Antibody Fv variants against a CopC domain-containing protein

The target was a CopC domain-containing protein from Burkholderiaceae: MSSPAKVRILFDGPLEPSFTTLTVTDASGKRVNVDKASVDPQQPAVVSVALPPLVAGHYTVHWAAVASDGHRTHGDYSFDVK

The starting Fv, numbered sequentially along each chain: VH: QVQLVQSGAEVKKPGASVKVSCKASGYTFTDYVMNWVRQAPGQGLEWMGWIGPSDGKTNYAQKVQGRVTMTADTSTSTAYMDLRSLRSDDTAVYYCARLQILGYIWAFDVWGQGTTVTVSS VL: DIVMTQTPLSLSVTPGQPASISCKSSQSVEDDNGDAYLYWYLQKPGQPPQLLIYKASNRASGVPDRFSGSGSGTDFTLKISRVEAEDVGIYYCMQVLTLRFTFGQGTKVEIK

Folding the sequences together gives this model.
Amino acid sequence: MSSPAKVRILFDGPLEPSFTTLTVTDASGKRVNVDKASVDPQQPAVVSVALPPLVAGHYTVHWAAVASDGHRTHGDYSFDVK
Amino acid sequence: QVQLVQSGAEVKKPGASVKVSCKASGYTFTDYVMNWVRQAPGQGLEWMGWIGPSDGKTNYAQKVQGRVTMTADTSTSTAYMDLRSLRSDDTAVYYCARLQILGYIWAFDVWGQGTTVTVSS
Amino acid sequence: DIVMTQTPLSLSVTPGQPASISCKSSQSVEDDNGDAYLYWYLQKPGQPPQLLIYKASNRASGVPDRFSGSGSGTDFTLKISRVEAEDVGIYYCMQVLTLRFTFGQGTKVEIK
Repeated sequence: MSSPAKVRILFDGPLEPSFTTLTVTDASGKRVNVDKASVDPQQPAVVSVALPPLVAGHYTVHWAAVASDGHRTHGDYSFDVK
Repeated sequence: QVQLVQSGAEVKKPGASVKVSCKASGYTFTDYVMNWVRQAPGQGLEWMGWIGPSDGKTNYAQKVQGRVTMTADTSTSTAYMDLRSLRSDDTAVYYCARLQILGYIWAFDVWGQGTTVTVSS
Repeated sequence: DIVMTQTPLSLSVTPGQPASISCKSSQSVEDDNGDAYLYWYLQKPGQPPQLLIYKASNRASGVPDRFSGSGSGTDFTLKISRVEAEDVGIYYCMQVLTLRFTFGQGTKVEIK
């Protein structure tokens, strides 16, 4: 894909922003997102993080979410920039 | 290097307030939850609460609920703990501790040096 | 809130001997994935606490391999395979499964 301007994840329910993380790393494991991810106060089930223009390569999204009820979940997925 | 540097010792009378500061350096302040933990002389560690510096959200221990306010100033990377209506049993060393949430660790990986607060008549 | 109970509260050890500290929680500190949110800290004399073990069994950076953590559910153990003079201090377990964190009472370890 082309270099995305952000990563955005929609969850089943509202999140605890202080304990919710979303980071993007390049193939060497270096973090490429500039600022902390944010939970949308208007849509509290949505977390997003802005990305700078990315060079061609393989990137991994690392996410962890804590729901407002305290339930925890985490995962990762990858994307390529051409 | 990651560092938490706290304000100096305080001596207070019962009924007064104290505000302890915790200045962070060497990391992105808004990426981590800041915690406050106290320790009365000869006693164990007691968690007081946390603050998320990016949104100002807090959670306080029941024992201090209603008497404590935790704040953060992102422009100076400094967290504050304000404890009001002081009693002699609030005499303690007060620590700030960073909660490491990246990498799914959720541990207090860095602690401040501690601030001694003495409450005496 | 989850109550954390440590035993023993005090331990006197000959150098080179093993030591074992128990931490029991009033309810499970594991999430749905089976991750245990149980932590061990050492407070050496005159110092702030320092992290030893995170998520029950993982050594923090720089922690010697003579320290090991184990356990699940409500029952956890910190072991020191050979106690050294630098290991003197008070050991605390802590849970962070709930967003209202709690410590055990501490276990004082001394050299005999």

All structures and outcomes here came from computer predictions, not from measurements.

1. The first step combined heavy G52A and light N33Q. Heavy G52, in CDR-H2, had only grazed target S18, and light N33, in CDR-L1, had only grazed target H74. The predicted result was a gain in binding over the start, and both swaps were kept. Heavy A52 still made little contact, but light Q33 lay against target H74 and hydrogen-bonded to its backbone, and light D35 also met that histidine. The longer reach of glutamine is a plausible explanation, although this step could not separate the two swaps.

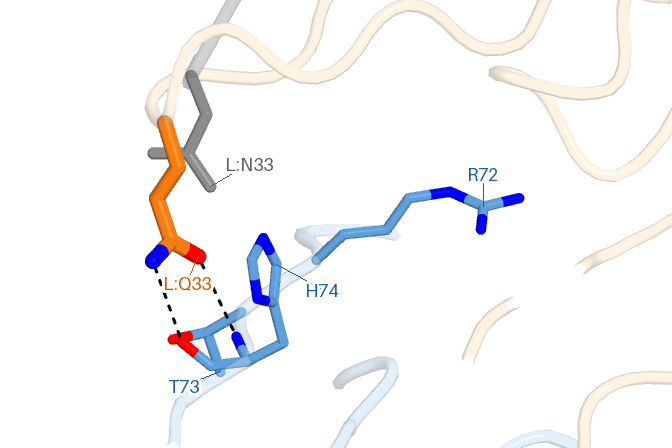
Light N33Q beside target R72, T73 and H74, with the old side chain in gray, the new one in orange and the target residues in blue. Here and below, any dashes link polar atoms that lie close in one sampled model; the text goes by what most predictions agree on, which may be fewer bonds.

2. Next came light D31A with light L99A. Light D31 had sat at the fringe of target R72 and H74, while light L99, in CDR-L3, had rested on target F19. With both alanines introduced, predicted affinity fell sharply, and the pair was dropped. The complex could not be modelled reliably, so there were no new contacts to read. Losing hydrophobic cover on target F19 may have mattered, but either swap could have been responsible.

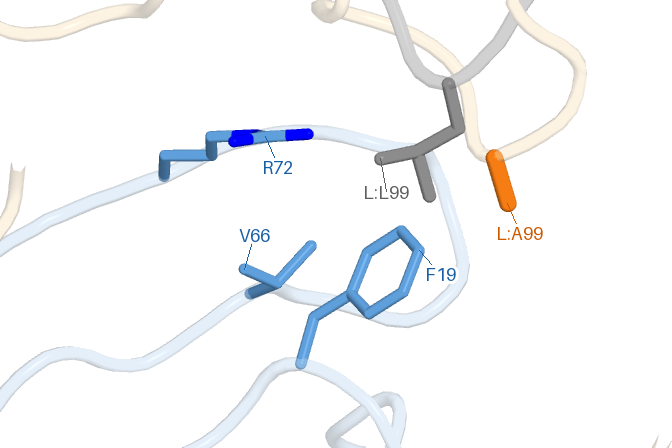
Light L99A with target F19, V66 and R72.

3. Heavy W106L replaced a CDR-H3 tryptophan that had spanned target F19, V66 and R72. The variant's modelled affinity sank below that of the best design so far, so the tryptophan stayed. Leucine only brushed target F19 and R72, and nearby heavy I101 and L102 lost their contacts with target F19 and T21, respectively. The broad indole ring probably filled a space that a smaller hydrophobic side chain could not.

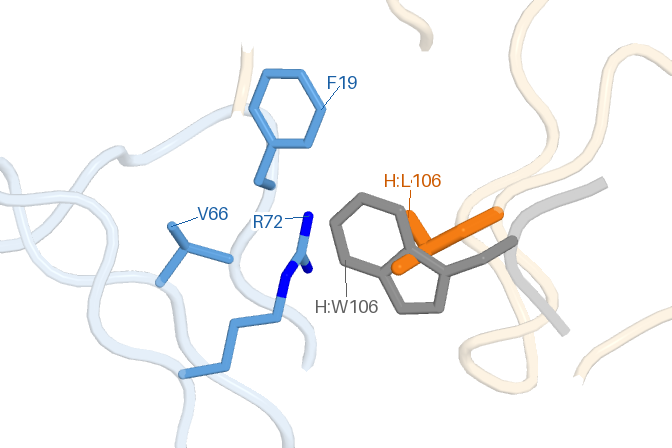
Heavy W106L with target F19, V66 and R72.

4. Heavy Y104D put a short acid in place of a CDR-H3 tyrosine that had leaned on target A64 and H74. Carrying this swap, the binder was predicted to bind better, and it became the best design so far. Heavy D104 still touched target H74, and light L99 reached target V66, although heavy I101 and L102 came away from target T21. A smaller, negative side chain may suit the neighborhood of target R72, but no salt bridge to it appeared, and the contacts did not clearly explain the gain.

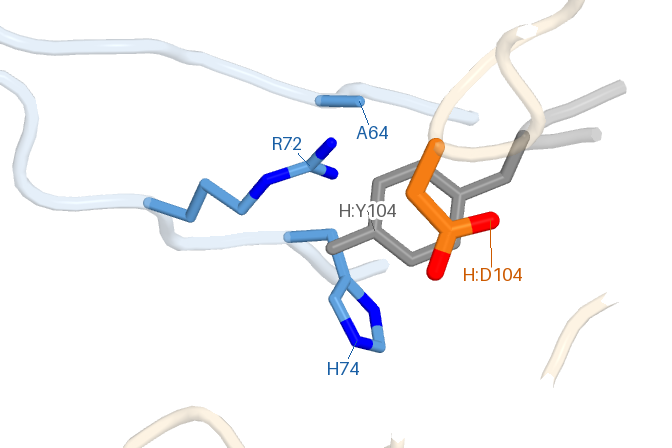
Heavy Y104D with target A64, R72 and H74.

5. Light Y37W enlarged a CDR-L1 aromatic residue that had lain against target R72. The computed result was a large loss of binding relative to the best design so far, and the swap was discarded. Tryptophan still met target R72, while heavy D104 lost touch with target H74. The bulkier ring may have crowded its neighbors, though so small a change in contacts hardly accounted for the size of the loss.

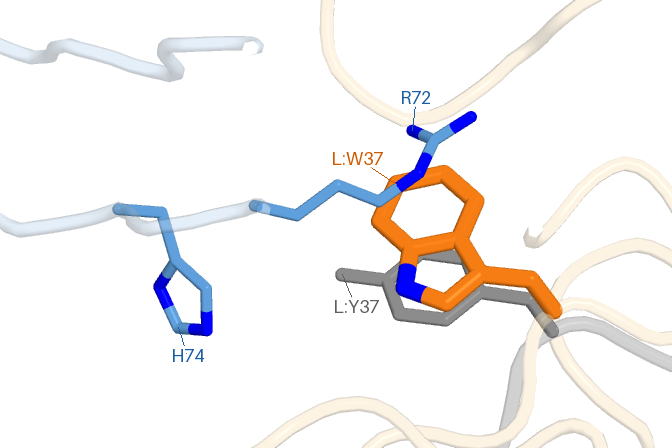
Light Y37W with target R72 and H74.

6. Heavy A52Q lengthened the CDR-H2 residue that had been just within reach of target S18. With glutamine there, predicted affinity dropped steeply, so alanine was retained. Heavy Q52 pressed against target S18 and hydrogen-bonded to both its side chain and its backbone. However, heavy S54 lost its own bond to that serine, heavy D31 left target K36, and heavy D104 left target H74. The position probably had room for only a small residue, so the new bonds came at the expense of the wider fit.

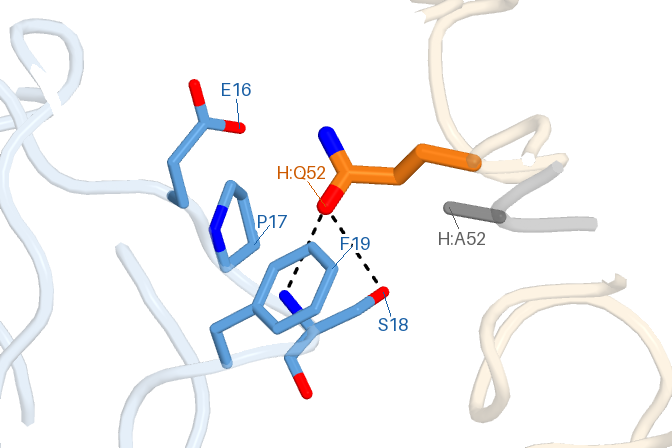
Heavy A52Q with target E16, P17, S18 and F19.

7. Light Q33L removed the amide from a residue that had both touched target H74 and hydrogen-bonded to its backbone. Expected affinity fell below that of the best design so far, and glutamine stayed. Leucine kept the packing but could not make the bond, and a new hydrogen bond from light D31 to target H74 apparently did not compensate. This single swap suggested that the polar tip of glutamine mattered, beyond simply filling the space.

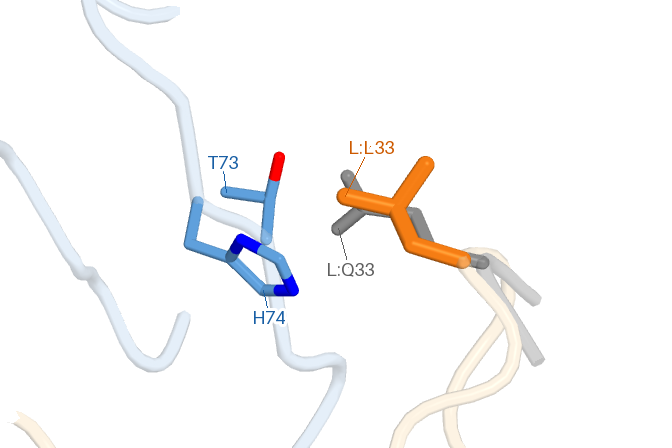
Light Q33L with target T73 and H74.

8. Heavy G103F added a ring at a CDR-H3 glycine that had scarcely reached target T21 and A64. The binder carrying it was improved in predicted binding and became the best design so far. Phenylalanine settled against target T25 and H62, while heavy I101 regained target T21 and heavy D104 met target A64. The ring probably helped by covering a stretch of strand surface that glycine, having no side chain, had left open.

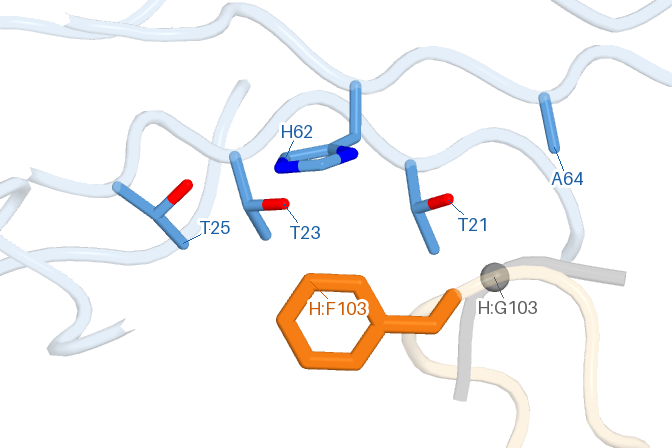
Heavy G103F with target T21, T23, T25, H62 and A64.

9. Light Y37W was tried again, now alongside heavy F103, replacing the tyrosine that rested on target R72. The prediction was a loss of binding relative to the best design so far, and tyrosine was kept. Tryptophan maintained the contact with target R72, and light Q33 even gained a hydrogen bond to target H74. The contacts did not explain the loss, but seeing it in both backgrounds suggested that the larger ring fitted poorly.

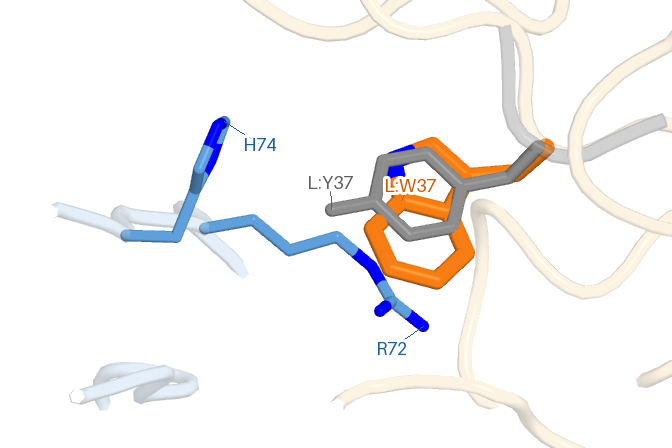
Light Y37W with target R72 and H74.

10. Heavy W106L was also repeated in this background, where the tryptophan still lay across target F19, V66 and R72. With leucine introduced, modelled affinity fell a long way, and the swap was rejected. Leucine held on to target F19 alone, and the contacts of heavy D31 and S54 rearranged, with the latter losing its bond to target S18. Touching target F19 was apparently not enough without the reach to V66 and R72.

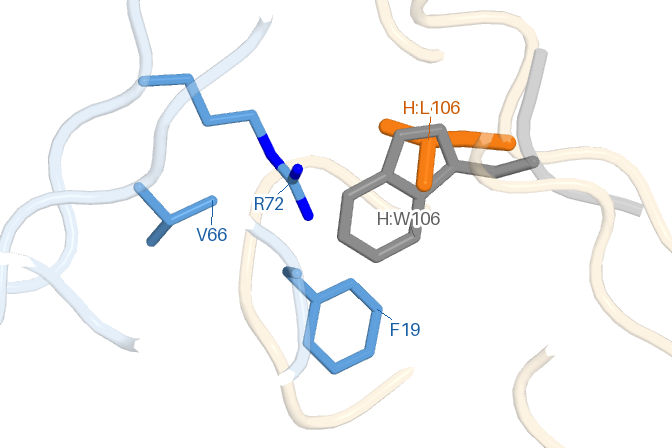
Heavy W106L with target F19, V66 and R72.

11. Heavy F103D and heavy D104G changed adjacent CDR-H3 residues, the first of which had covered target T25 and H62, and the second target A64. The variant's predicted affinity sank below that of the best design so far, so neither swap was carried forward. Neither new residue kept a stable contact with the target. Lost packing on the strands was the likely cause, and glycine may also have loosened the loop, but the effects could not be separated here.

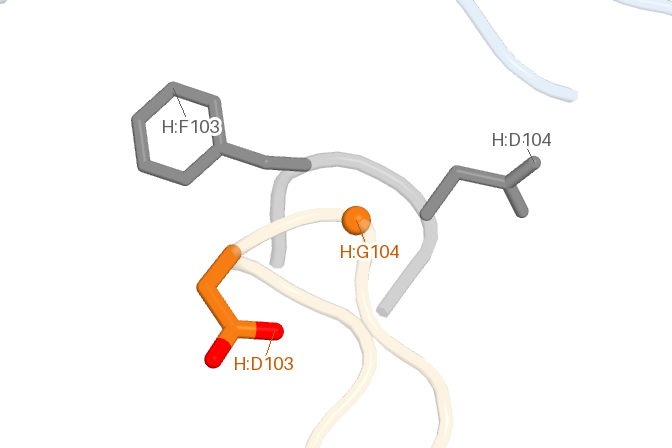
Heavy F103D and D104G, with the old binder laid onto the new pose and no target residue close enough to be drawn.

12. Heavy F103D was then paired with light Q33N, altering both the ring on target T25 and H62 and the glutamine bonded to the backbone of target H74. This binder was impaired in computed binding, and the best design so far stood. Heavy D103 only skimmed target T23 and H62, while light N33 skimmed target R72 and T73 without making the backbone bond. Both replacements seemed too short for the earlier contacts, though their shares of the loss were unknown.

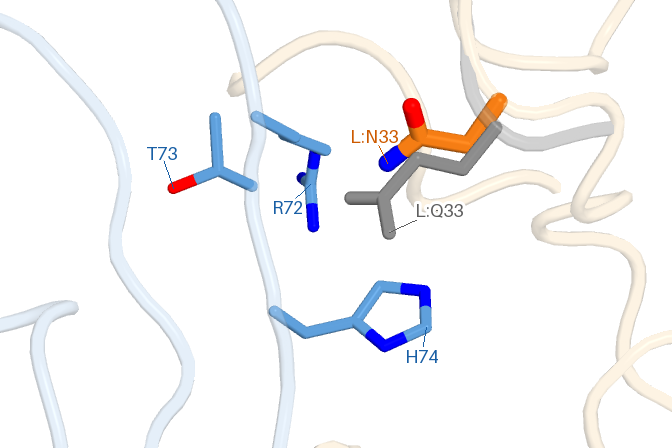
Light Q33N with target R72, T73 and H74.

13. Heavy W106I put a branched aliphatic side chain where tryptophan had contacted target F19, V66 and R72. The result was a large predicted loss of binding against the best design so far, and the swap was set aside. Isoleucine made only glancing contact with target F19 and R72. Despite some new contacts elsewhere, heavy F103 left target T25 and heavy D104 left target A64. As with leucine, hydrophobicity alone did not seem to replace the size and flat shape of the indole.

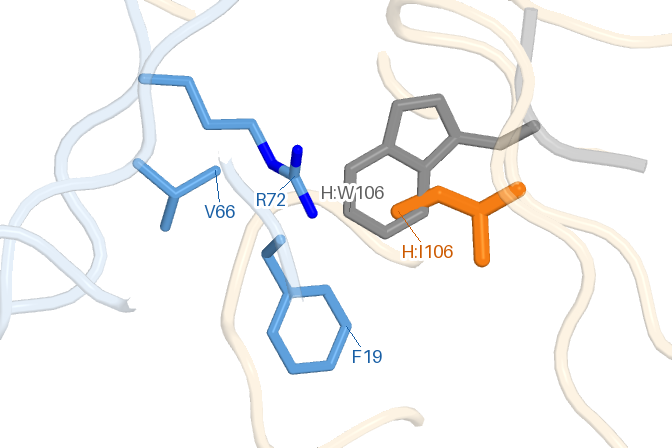
Heavy W106I with target F19, V66 and R72.

14. Heavy D55Y came together with light Q33T. Heavy D55, in CDR-H2, had hardly met target S18, whereas light Q33 had held target H74 through packing and a backbone hydrogen bond. With the pair introduced, expected affinity fell heavily, and both were dropped. Heavy Y55 lay against target P17 and S18 and hydrogen-bonded to target E16 and the S18 backbone, but light T33 nearly lost target H74. That loss may have outweighed the new contacts, or the tyrosine may itself have been unfavorable.

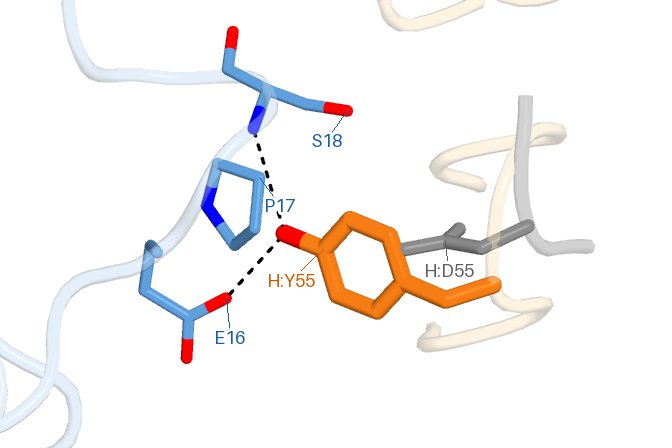
Heavy D55Y with target E16, P17 and S18.

15. Heavy F103E, made alone, exchanged the ring on target T25 and H62 for a flexible acid. Modelled affinity dropped below that of the best design so far, so phenylalanine remained. Glutamate found no lasting contact, and the rest of the interface kept its contacts. This isolated the position as steps 11 and 12 had not, and suggested that the patch preferred a broad nonpolar face to a charged group that is costly to take out of water.

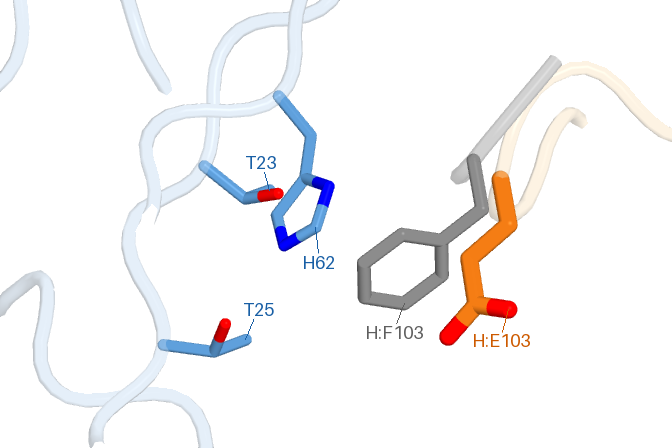
Heavy F103E with target T23, T25 and H62.

16. Light Y37E placed an acid where tyrosine had lain against target R72. Carrying it, the binder was about unchanged in predicted binding, and the best design so far kept its tyrosine. Glutamate preserved the packing and added a salt bridge to target R72. Heavy D104 also paired with that arginine, and heavy F103 reached target T23. Charge pairing probably made up for the missing ring without improving on it.

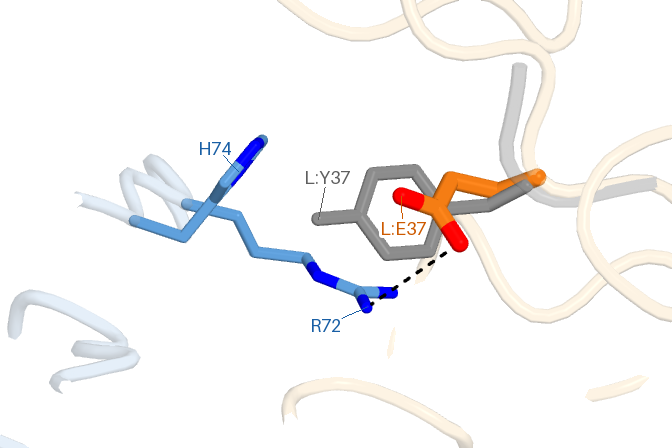
Light Y37E with target R72 and H74.

The best design overall was the one from step 8, which carried heavy G52A, G103F and Y104D together with light N33Q. It was predicted to bind far better than the start, with moderate confidence in the modelled interface.

Its sequence was: VH: QVQLVQSGAEVKKPGASVKVSCKASGYTFTDYVMNWVRQAPGQGLEWMGWIAPSDGKTNYAQKVQGRVTMTADTSTSTAYMDLRSLRSDDTAVYYCARLQILFDIWAFDVWGQGTTVTVSS VL: DIVMTQTPLSLSVTPGQPASISCKSSQSVEDDQGDAYLYWYLQKPGQPPQLLIYKASNRASGVPDRFSGSGSGTDFTLKISRVEAEDVGIYYCMQVLTLRFTFGQGTKVEIK

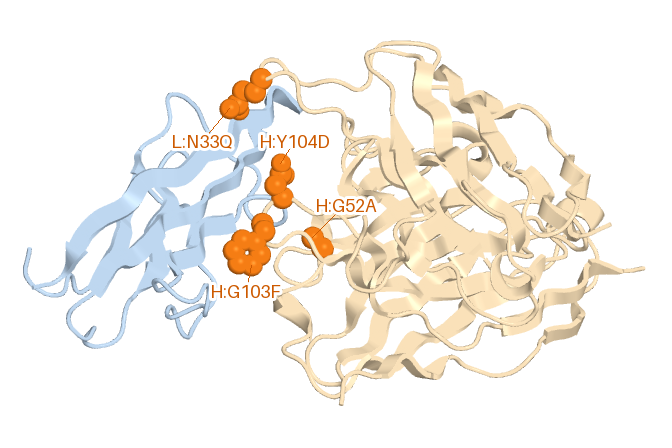
The whole final complex, with the target in pale blue, the binder in pale orange and the side chains that differ from the start as orange spheres.

For this target, the predictions favored a hydrophobic enclosure around target F19, built from heavy V33, W50, L99, I101 and W106 and light L99. Tryptophan was clearly preferred at heavy 106, where it also reached target V66 and R72. That arginine was further held by backbone hydrogen bonds from light V96 and L97, and by light 37, where tyrosine and glutamate served about equally. Around this core, the predictions favored phenylalanine at heavy 103 to cover target T25 and H62, glutamine at light 33 to reach the backbone of target H74, aspartate over tyrosine at heavy 104, and a small residue at heavy 52. Polar contacts completed the site, including heavy K57 with target E16, heavy S54 with target S18 and light D32 with target H71.

The predictions disfavored leucine or isoleucine at heavy 106, acids at heavy 103, tryptophan at light 37, glutamine at heavy 52, shorter or nonpolar residues at light 33, and the paired alanines at light 31 and 99. Extra hydrogen bonds around target S18 were no guarantee of better predicted binding when established contacts were lost along the way.